User: The target is a DUF4369 domain-containing protein from Chryseobacterium.

Target sequence: MKIRFLYFCLILIILSCKDERKEVLLADREAPLGWIYLKMYDDKSFEFISQGMMRDKDIYTGNYELKNDTLYFKYIDSIPKAGSKAIIQNGYVSYINGSYPESVQIKLNKLKQ

Starting nanobody, numbered sequentially: QVQLQESGGGLVQPGGSLRLSCAASGFSVSERWTSWVRQAPGEGREWVSSIMGNGGSTYYADSVKGRFTIARDNVKNTLYLLMDSLKSDDTAVYYCARPSLKSYDYNETYWGQGTQVTVSS

In silico complex, binder last:
């Protein structure tokens, strides 16, 4: 009984590393040796992921606010070179206040239009 | 299946030239980013050059800019690296590479087997 419960709890821990949150916006682009991703969730959390050569990942997380067509990203730790502010326009999320003019193509959008 | 096979490496004197080839199958070089990456003995892999699938824009590491030229032949589905003014620092195994299909958990770059370039002083 206790051992079966422990295995069940371990399985739940593994499954809870998978997102319980519903994706409300997904955007990405192909890069020379990898991919750039933006994932936004219904609980107002987000992930910005830069995958490069050799399977290295830079993962930036936090919470977002949407005002009109402008996204404001509040990061937990560091801010990517793309910056913290973007516009949803023409099927893209286009970053506007970073040192890199990043733009990722929307593949799913369940945000209110 | 995506496959990449490099050729054209060899021994060359400083100041010499070499052309590397990468035969691609399983995708069109005109549709995807393709890149050259090199690895010197005891070093990590170093990005050298990339060519964009759409439009064919080319990009170079500062260490090779002006000396190396990336090119492709869409009919032969082949990527090239034209190397001029070679230096001993260019001695490495050269790989062609392409981003994998999209996977948020595991994004493995497709690599060829590599071709050795040796610039002897």
């Amino acid at each position: 009984m206790k051992i079966r419960f422990l295995y069940f709890c371990l399985i739940l821990i593994i499954l809870s590393c998978k997102d319980e949150r519903k994706e409300v916006l997904l955007a990405d682009r192909e890069a020379p040796l990898g991919w750039i991703y933006l994932k936004m969730y219904d609980d107002k959390s987000f992930e910005f992921i830069s995958q490069g050569m050799m399977r290295d990942k830079d993962i930036y997380t936090g919470n977002y606010e949407l005002k009109n067509d402008t996204l404001y990203f509040k990061y937990i730790d560091s801010i990517p070179k793309a910056g913290s502010k973007a516009i949803i326009q023409n099927g893209y999320v286009s970053y506007i206040n970073g040192s890199y003019p990043e733009s990722v193509q929307i593949k799913l959008n369940k945000l209110k239009q | 299946q995506v496959q990449l096979q490099e050729s054209g490496g060899g021994l060359v004197q400083p100041g010499g030239s070499l052309r590397l080839s990468c035969a691609a199958s399983g995708f069109s070089v005109s549709e995807r980013w393709t890149s050259w990456v090199r690895q010197a003995p005891g070093e990590g892999r170093e990005w050298v050059s990339s060519i964009m699938g759409n439009g064919g824009s080319t990009y170079y590491a500062d260490s090779v800019k002006g000396r190396f030229t990336i090119a492709r032949d869409n009919v032969k589905n082949t990527l090239y690296l034209l190397m001029d003014s070679l230096k001993s620092d260019d001695t490495a195994v050269y790989y062609c590479a392409r981003p994998s299909l999209k996977s948020y958990d595991y994004n493995e770059t497709y690599w060829g087997q590599g071709t050795q370039v040796t610039v002897s002083s």

Reply: The structures and binding effects described here, however plausible, are computed rather than measured.

User: What do Arg32Glu in the binder's CDR1 and Ser103Tyr in its CDR3 do together?

Reply: This mutant is predicted to bind far worse than the start, which remains the working design. Arg32 forms a salt bridge with target Glu30, while Ser103 only grazes target Tyr37 and Gln51. The mutant cannot be placed reliably. Repulsion between the two glutamates is a plausible cause, but the tyrosine may also contribute.

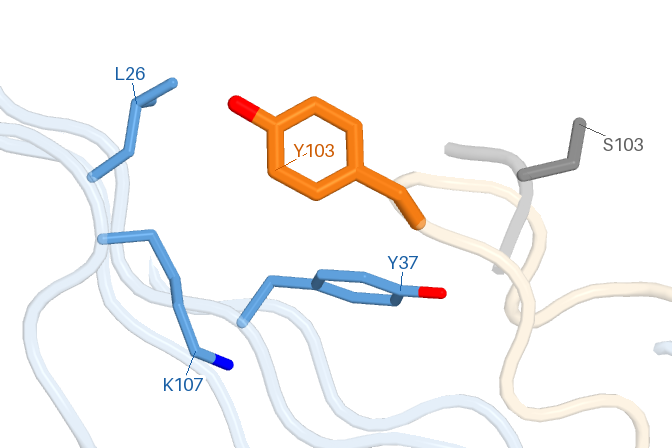
Ser103Tyr overlaid on the earlier pose, with the old side chain gray, the new one orange and target Leu26, Tyr37 and Lys107 blue. Each close-up shows one of several predicted models, with close polar atoms joined by dashes; the text counts only contacts that most of the models share.

User: What about Trp33Val, Ser100Val and Asn107Leu?

Reply: Predicted binding is far better, and this becomes the working design. The pose shifts. Trp33 lay against target Glu30, Ala31 and Pro32, whereas Val33 rests on Glu30 and hydrogen-bonds to it through the backbone. Val100 gives up serine's backbone bond to target Trp35, but Leu107 packs against target Trp35 and Gln51, which asparagine only brushed. Binder Ser50, Met52 and Tyr59 also gather around target Pro32. No single mutation can take the credit.

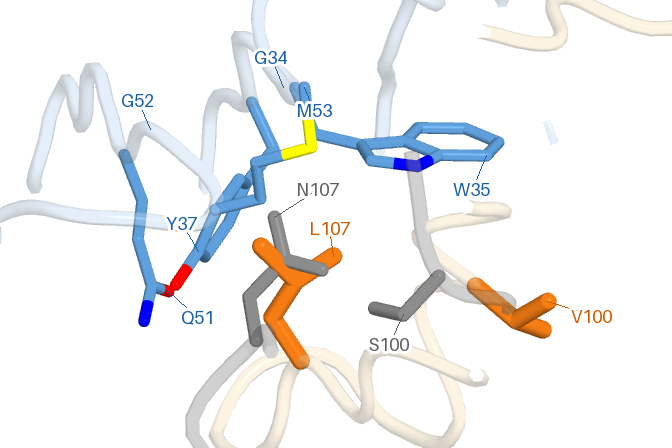
Asn107Leu and Ser100Val near target Trp35, Tyr37 and Gln51.

User: How do Arg98Asn and Leu107Tyr fare in CDR3?

Reply: The pair is predicted to bind far worse and is dropped. It removes a salt bridge to target Glu30 and puts a bulkier ring where leucine meets target Trp35 and Gln51. No dependable pose emerges, and either change could be responsible.

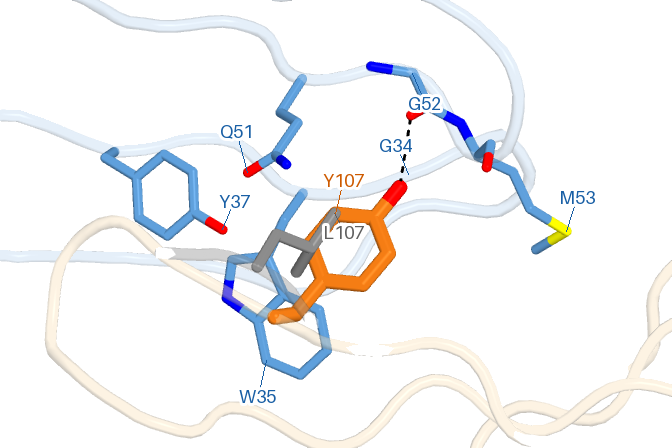
Leu107Tyr beside target Trp35, Tyr37 and Gln51.

User: And Arg98Ile with Tyr104Gln?

Reply: This mutant is also expected to bind far worse. Ile98 loses the bridge to target Glu30 and finds no lasting partner. Tyr104 spans target Leu26, Ala27, Asp28, Tyr37 and Lys39 and hydrogen-bonds to Asp28, while glutamine reaches only Leu26. Binder Arg32 loses its salt bridge too, and new contacts elsewhere apparently fail to compensate.

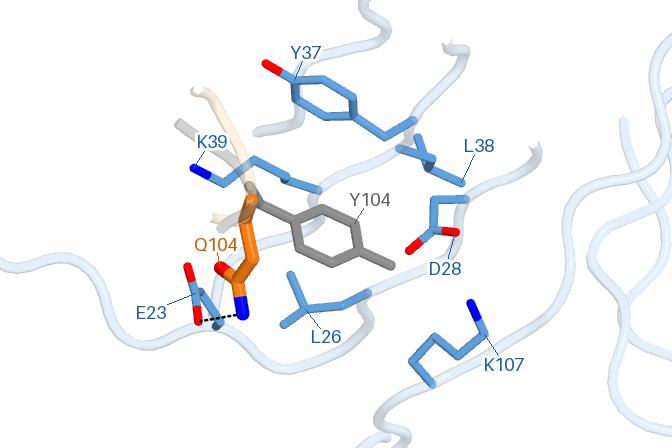
Tyr104Gln among target Leu26, Asp28, Tyr37 and Lys39.

User: What does Ser50Asp do in CDR2?

Reply: It makes predicted binding far worse. Ser50 sits against target Pro32 and hydrogen-bonds to its backbone. The mutant has no trustworthy pose, but the chemistry suggests a reason: a backbone carbonyl needs a donor, which serine supplies and charged aspartate cannot.

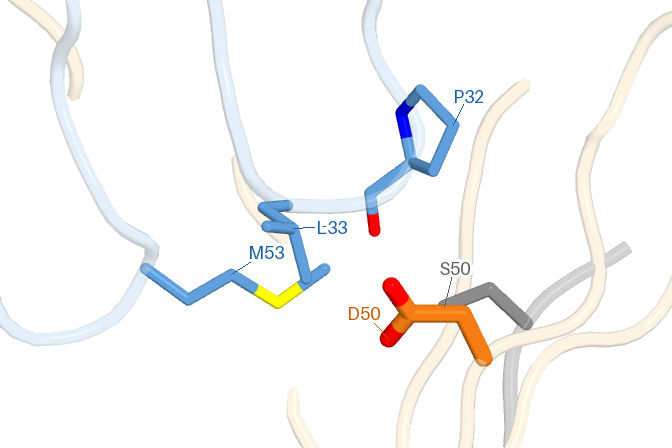
Ser50Asp near target Pro32, Leu33 and Met53.

User: Suppose Ser50Phe, Pro99Tyr and Leu107His come together?

Reply: The prediction is far worse binding, with no settled pose. Phenylalanine lacks the hydroxyl that bonds to target Pro32. Tyrosine replaces a compact proline lying against target Trp35 and Met53, and histidine makes the contact with target Trp35 and Gln51 more polar. Crowding is plausible, though the effects cannot be separated.

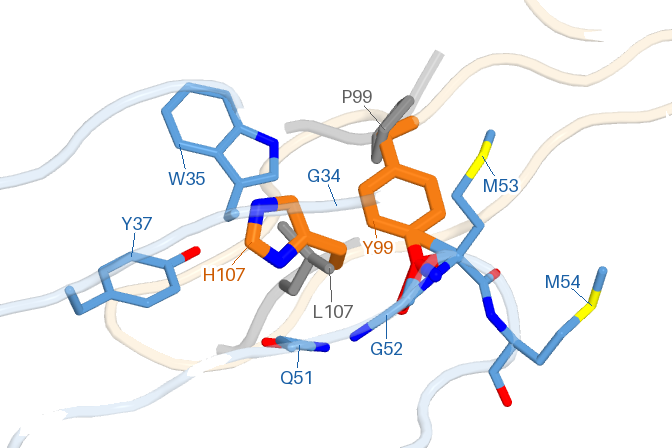
Pro99Tyr and Leu107His with target Trp35, Gln51 and Met53.

User: What about Tyr59Leu in CDR2?

Reply: It is predicted to bind worse, so tyrosine stays. Both side chains touch target Pro32, leaving the difference unexplained by contacts alone. An aromatic face may suit the proline ring better than a branched chain does.

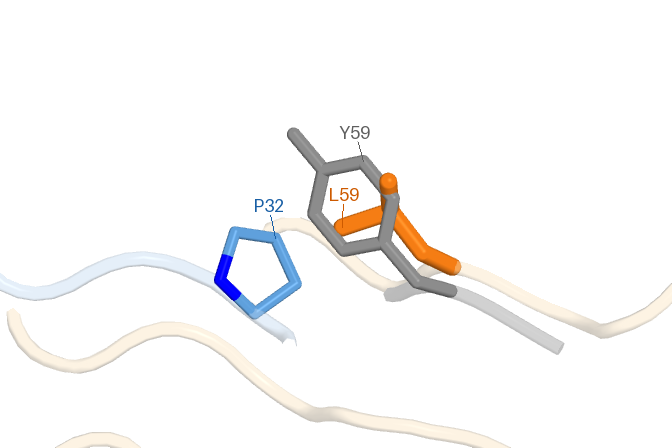
Tyr59Leu next to target Pro32.

User: How does Arg32Ser with Asp105Asn compare?

Reply: Predicted binding is about the same, and the working design is unchanged. Ser32 loses the salt bridge to target Glu30, as does binder Arg98. Asp105 had a salt bridge to target Lys39 and a backbone bond to target Lys57, while asparagine just hydrogen-bonds to Lys39. New bonds from binder Trp47 to target Pro32 and binder Gly53 to target Glu30 may offset the losses.

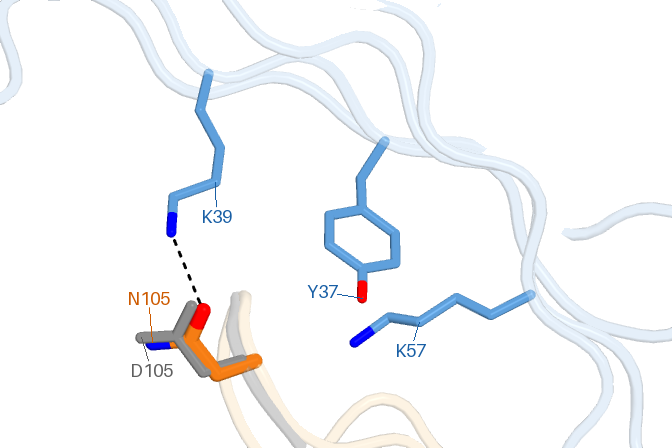
Asp105Asn beside target Tyr37, Lys39 and Lys57.

User: What happens with Val33Ala?

Reply: This mutant is predicted to bind better and becomes the working design. Alanine keeps valine's backbone bond and packing with target Glu30, and binder Met52 now reaches that glutamate too. A backbone bond needs no large side chain, and the smaller one may let its neighbours settle closer.

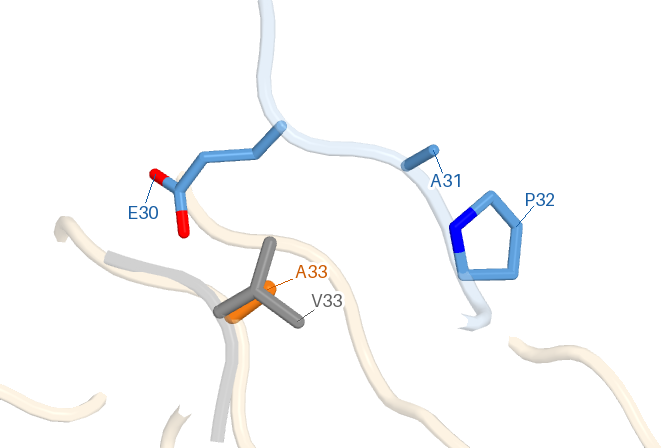
Val33Ala with target Glu30, Ala31 and Pro32.

User: And Leu101Met in CDR3?

Reply: Binding is expected to be worse, so leucine stays. Both residues lie against target Asp28, Trp35 and Tyr37. However, binder Tyr104 trades its hydrogen bonds with target Asp28 and Lys39 for one to target Ala27, suggesting that the longer, more flexible methionine disturbs the loop.

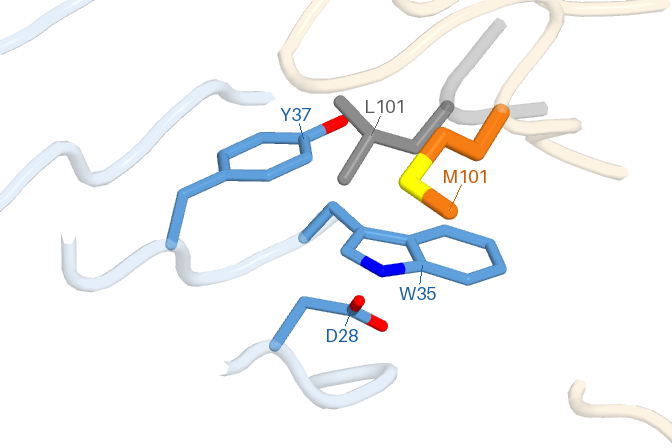
Leu101Met against target Asp28, Trp35 and Tyr37.

User: What about Leu101Phe?

Reply: That one is predicted to bind far worse. The ring keeps target Trp35 and Tyr37 but loses Asp28, and binder Arg32 no longer bridges to target Glu30. Together with methionine, this suggests that the site favors leucine's shape over hydrophobicity alone.

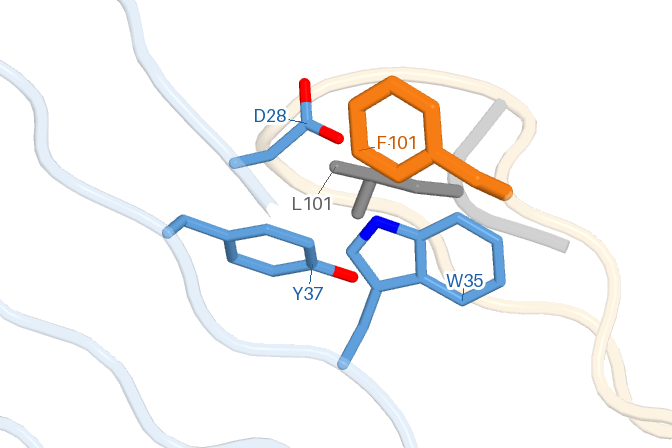
Leu101Phe beside target Asp28, Trp35 and Tyr37.

User: How does Tyr104Leu fare?

Reply: Its predicted binding is far worse. Leucine makes no persistent contact, whereas tyrosine covers the target's strands and hydrogen-bonds to their Asp28 and Lys39. Leucine probably lacks the reach and flat surface, and it has no hydroxyl.

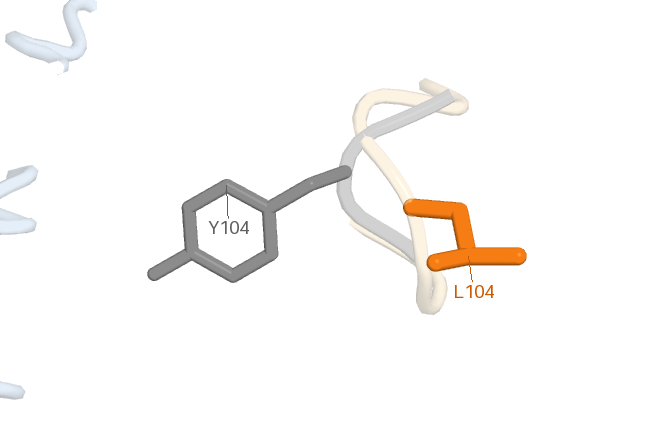
Tyr104Leu, with the earlier binder overlaid on the mutant's pose.

User: And Tyr104Arg?

Reply: It too is predicted to bind far worse. Arginine forms a salt bridge with target Glu23 and retains target Leu26, but gives up tyrosine's other contacts. Binder Arg32 also loses its bridge. A new charge pair seems a poor substitute for broad aromatic packing.

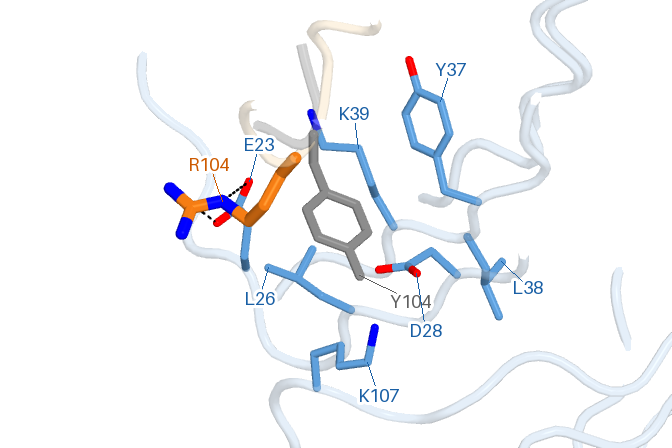
Tyr104Arg among target Glu23, Leu26, Asp28 and Tyr37.

User: What do Ala97Arg and Tyr104Thr do?

Reply: Together they give far worse predicted binding and no reliable placement. Ala97 only skims target Met53, and arginine adds bulk and charge there. Threonine is probably too short to span tyrosine's patch, though neither effect is isolated.

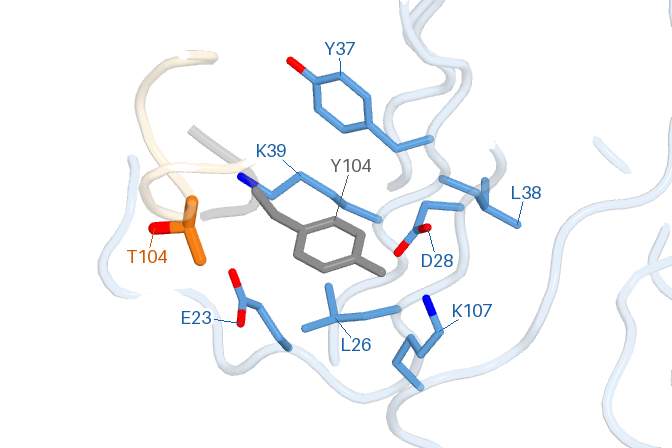
Tyr104Thr overlaid on the earlier pose, near target Leu26, Asp28 and Tyr37.

User: What about Tyr59Ile with Tyr104Ile?

Reply: The mutant is expected to bind far worse, and its pose is uncertain. It removes one ring from target Pro32 and another from the patch around target Tyr37. The result agrees with the separate leucine mutations at these positions.

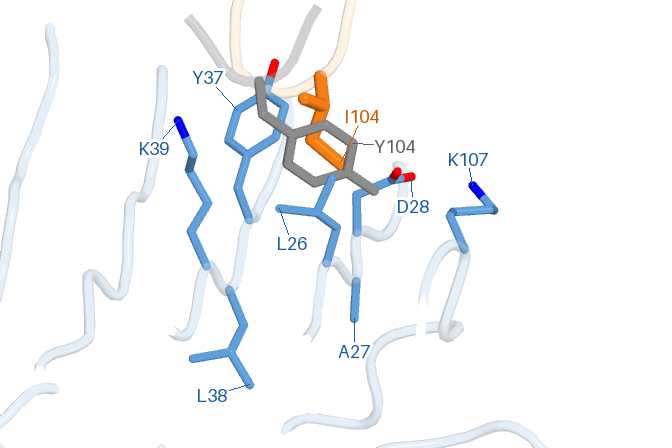
Tyr104Ile with target Leu26, Asp28, Tyr37 and Lys39.

User: And Met52Phe with Asp105Tyr?

Reply: Far worse binding is predicted, without a convincing pose. Flexible Met52 fits along target Glu30, Ala31 and Pro32, and Asp105 pairs with target Lys39. Rigid rings might crowd either site. The lost charge alone is a doubtful explanation, since the mutant carrying Asn105 holds level.

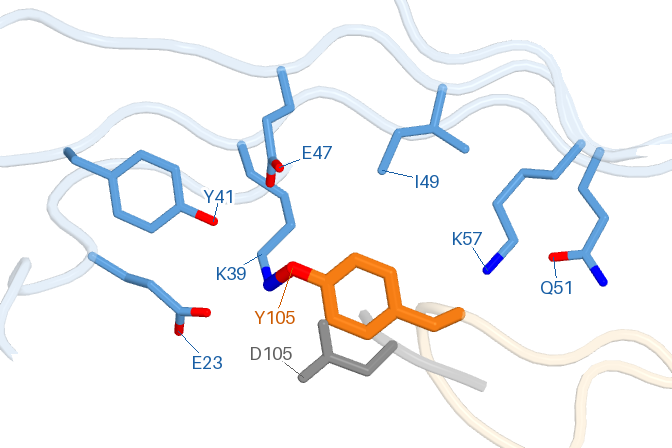
Asp105Tyr near target Lys39, Tyr41 and Lys57.

User: How do Tyr59Leu, Pro99Leu and Leu101Ile fare together?

Reply: They are predicted to bind far worse and are not kept. Leu59 still touches target Pro32. Leu99 retains target Gly34 and Met53 but loses proline's packing and backbone bond with target Trp35. Ile101 keeps that tryptophan but loses target Asp28 and Tyr37. Tyr59Leu is unfavorable alone in an earlier design, and the thinner CDR3 contacts probably add to the cost.

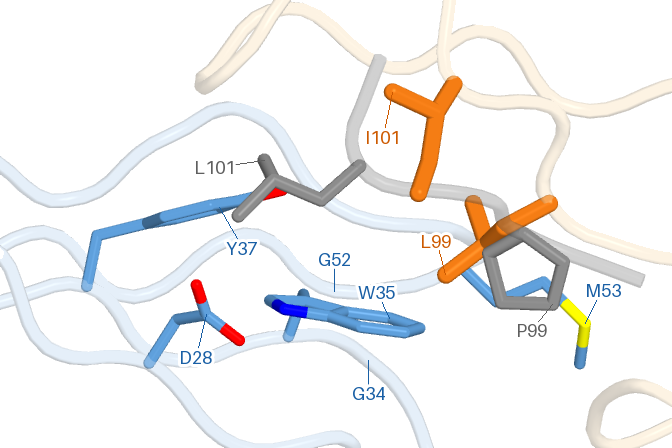
Pro99Leu and Leu101Ile beside target Asp28, Trp35, Tyr37 and Met53.

User: What about Glu31Gln with Ser103Asp?

Reply: This mutant is predicted to bind better and becomes the working design. Binder position 31 only grazes target Glu30 before and after, and position 103 has no stable contact either way, so direct contacts do not explain the gain. Elsewhere, binder Asp105 gains backbone bonds to target Tyr37 and Lys57, while some packing on target Gly34, Met53 and Met54 is lost. Less repulsion near Glu30 or a subtly reshaped CDR3 might contribute.

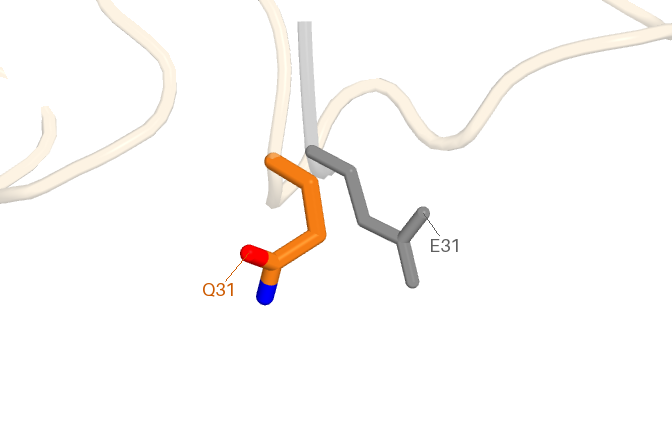
Glu31Gln in the binder, with no target residue near enough to draw.

User: And Ser50Phe, Tyr59Asn and Tyr104Glu?

Reply: Predicted binding is far worse, so the working design stands. No credible pose emerges. The mutations remove a hydroxyl and a ring that hold target Pro32, and replace the tyrosine beside target Asp28 with a potentially repelling acid. Any of these could matter.

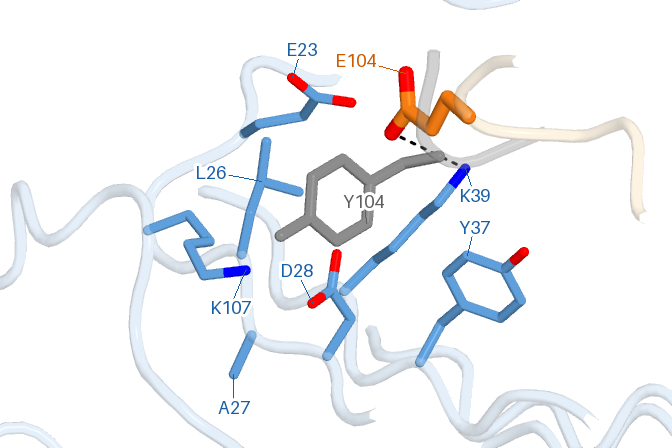
Tyr104Glu among target Leu26, Asp28, Tyr37 and Lys39.

User: Which design ranks highest overall?

Reply: The one carrying Glu31Gln, Trp33Ala, Ser100Val, Ser103Asp and Asn107Leu. It is predicted to bind far better than the start, with a confidently modelled interface.

Its sequence: QVQLQESGGGLVQPGGSLRLSCAASGFSVSQRATSWVRQAPGEGREWVSSIMGNGGSTYYADSVKGRFTIARDNVKNTLYLLMDSLKSDDTAVYYCARPVLKDYDYLETYWGQGTQVTVSS

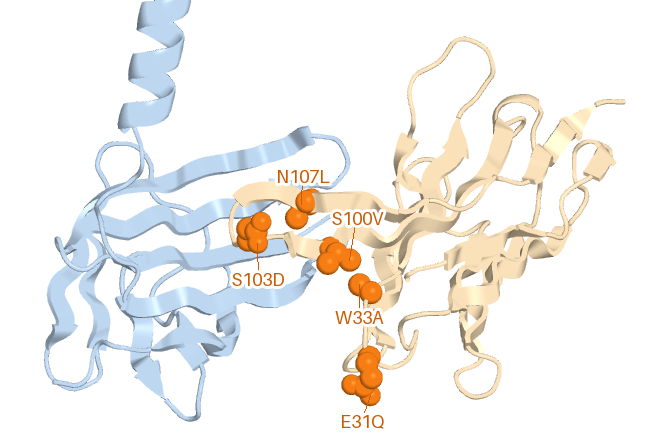
The final complex, with the target pale blue, the binder pale orange and side chains that differ from the start as orange spheres.

User: What does this target want from a binder?

Reply: The predictions favor a CDR3 that fits closely over the target's strands. Binder Tyr104 supplies a broad ring and a hydrogen bond to target Asp28, and Leu101 fits against target Asp28, Trp35 and Tyr37. Single mutations support both choices. Compact Pro99 and hydrophobic Leu107 also engage target Trp35, though their support comes only from combined mutations.

Around target Pro32, the favored binder residues are a small hydrogen-bond donor at 50 and an aromatic ring at 59, with flexible Met52 alongside. A small alanine at binder position 33 suits the backbone bond to target Glu30. Binder Arg32 and Arg98 pair with that glutamate, although other contacts appear able to stand in for their bridges.

The predictions argue against an acid at binder position 50, swapping Leu101 for methionine or phenylalanine, and giving up the tyrosine at 59 or, especially, at 104.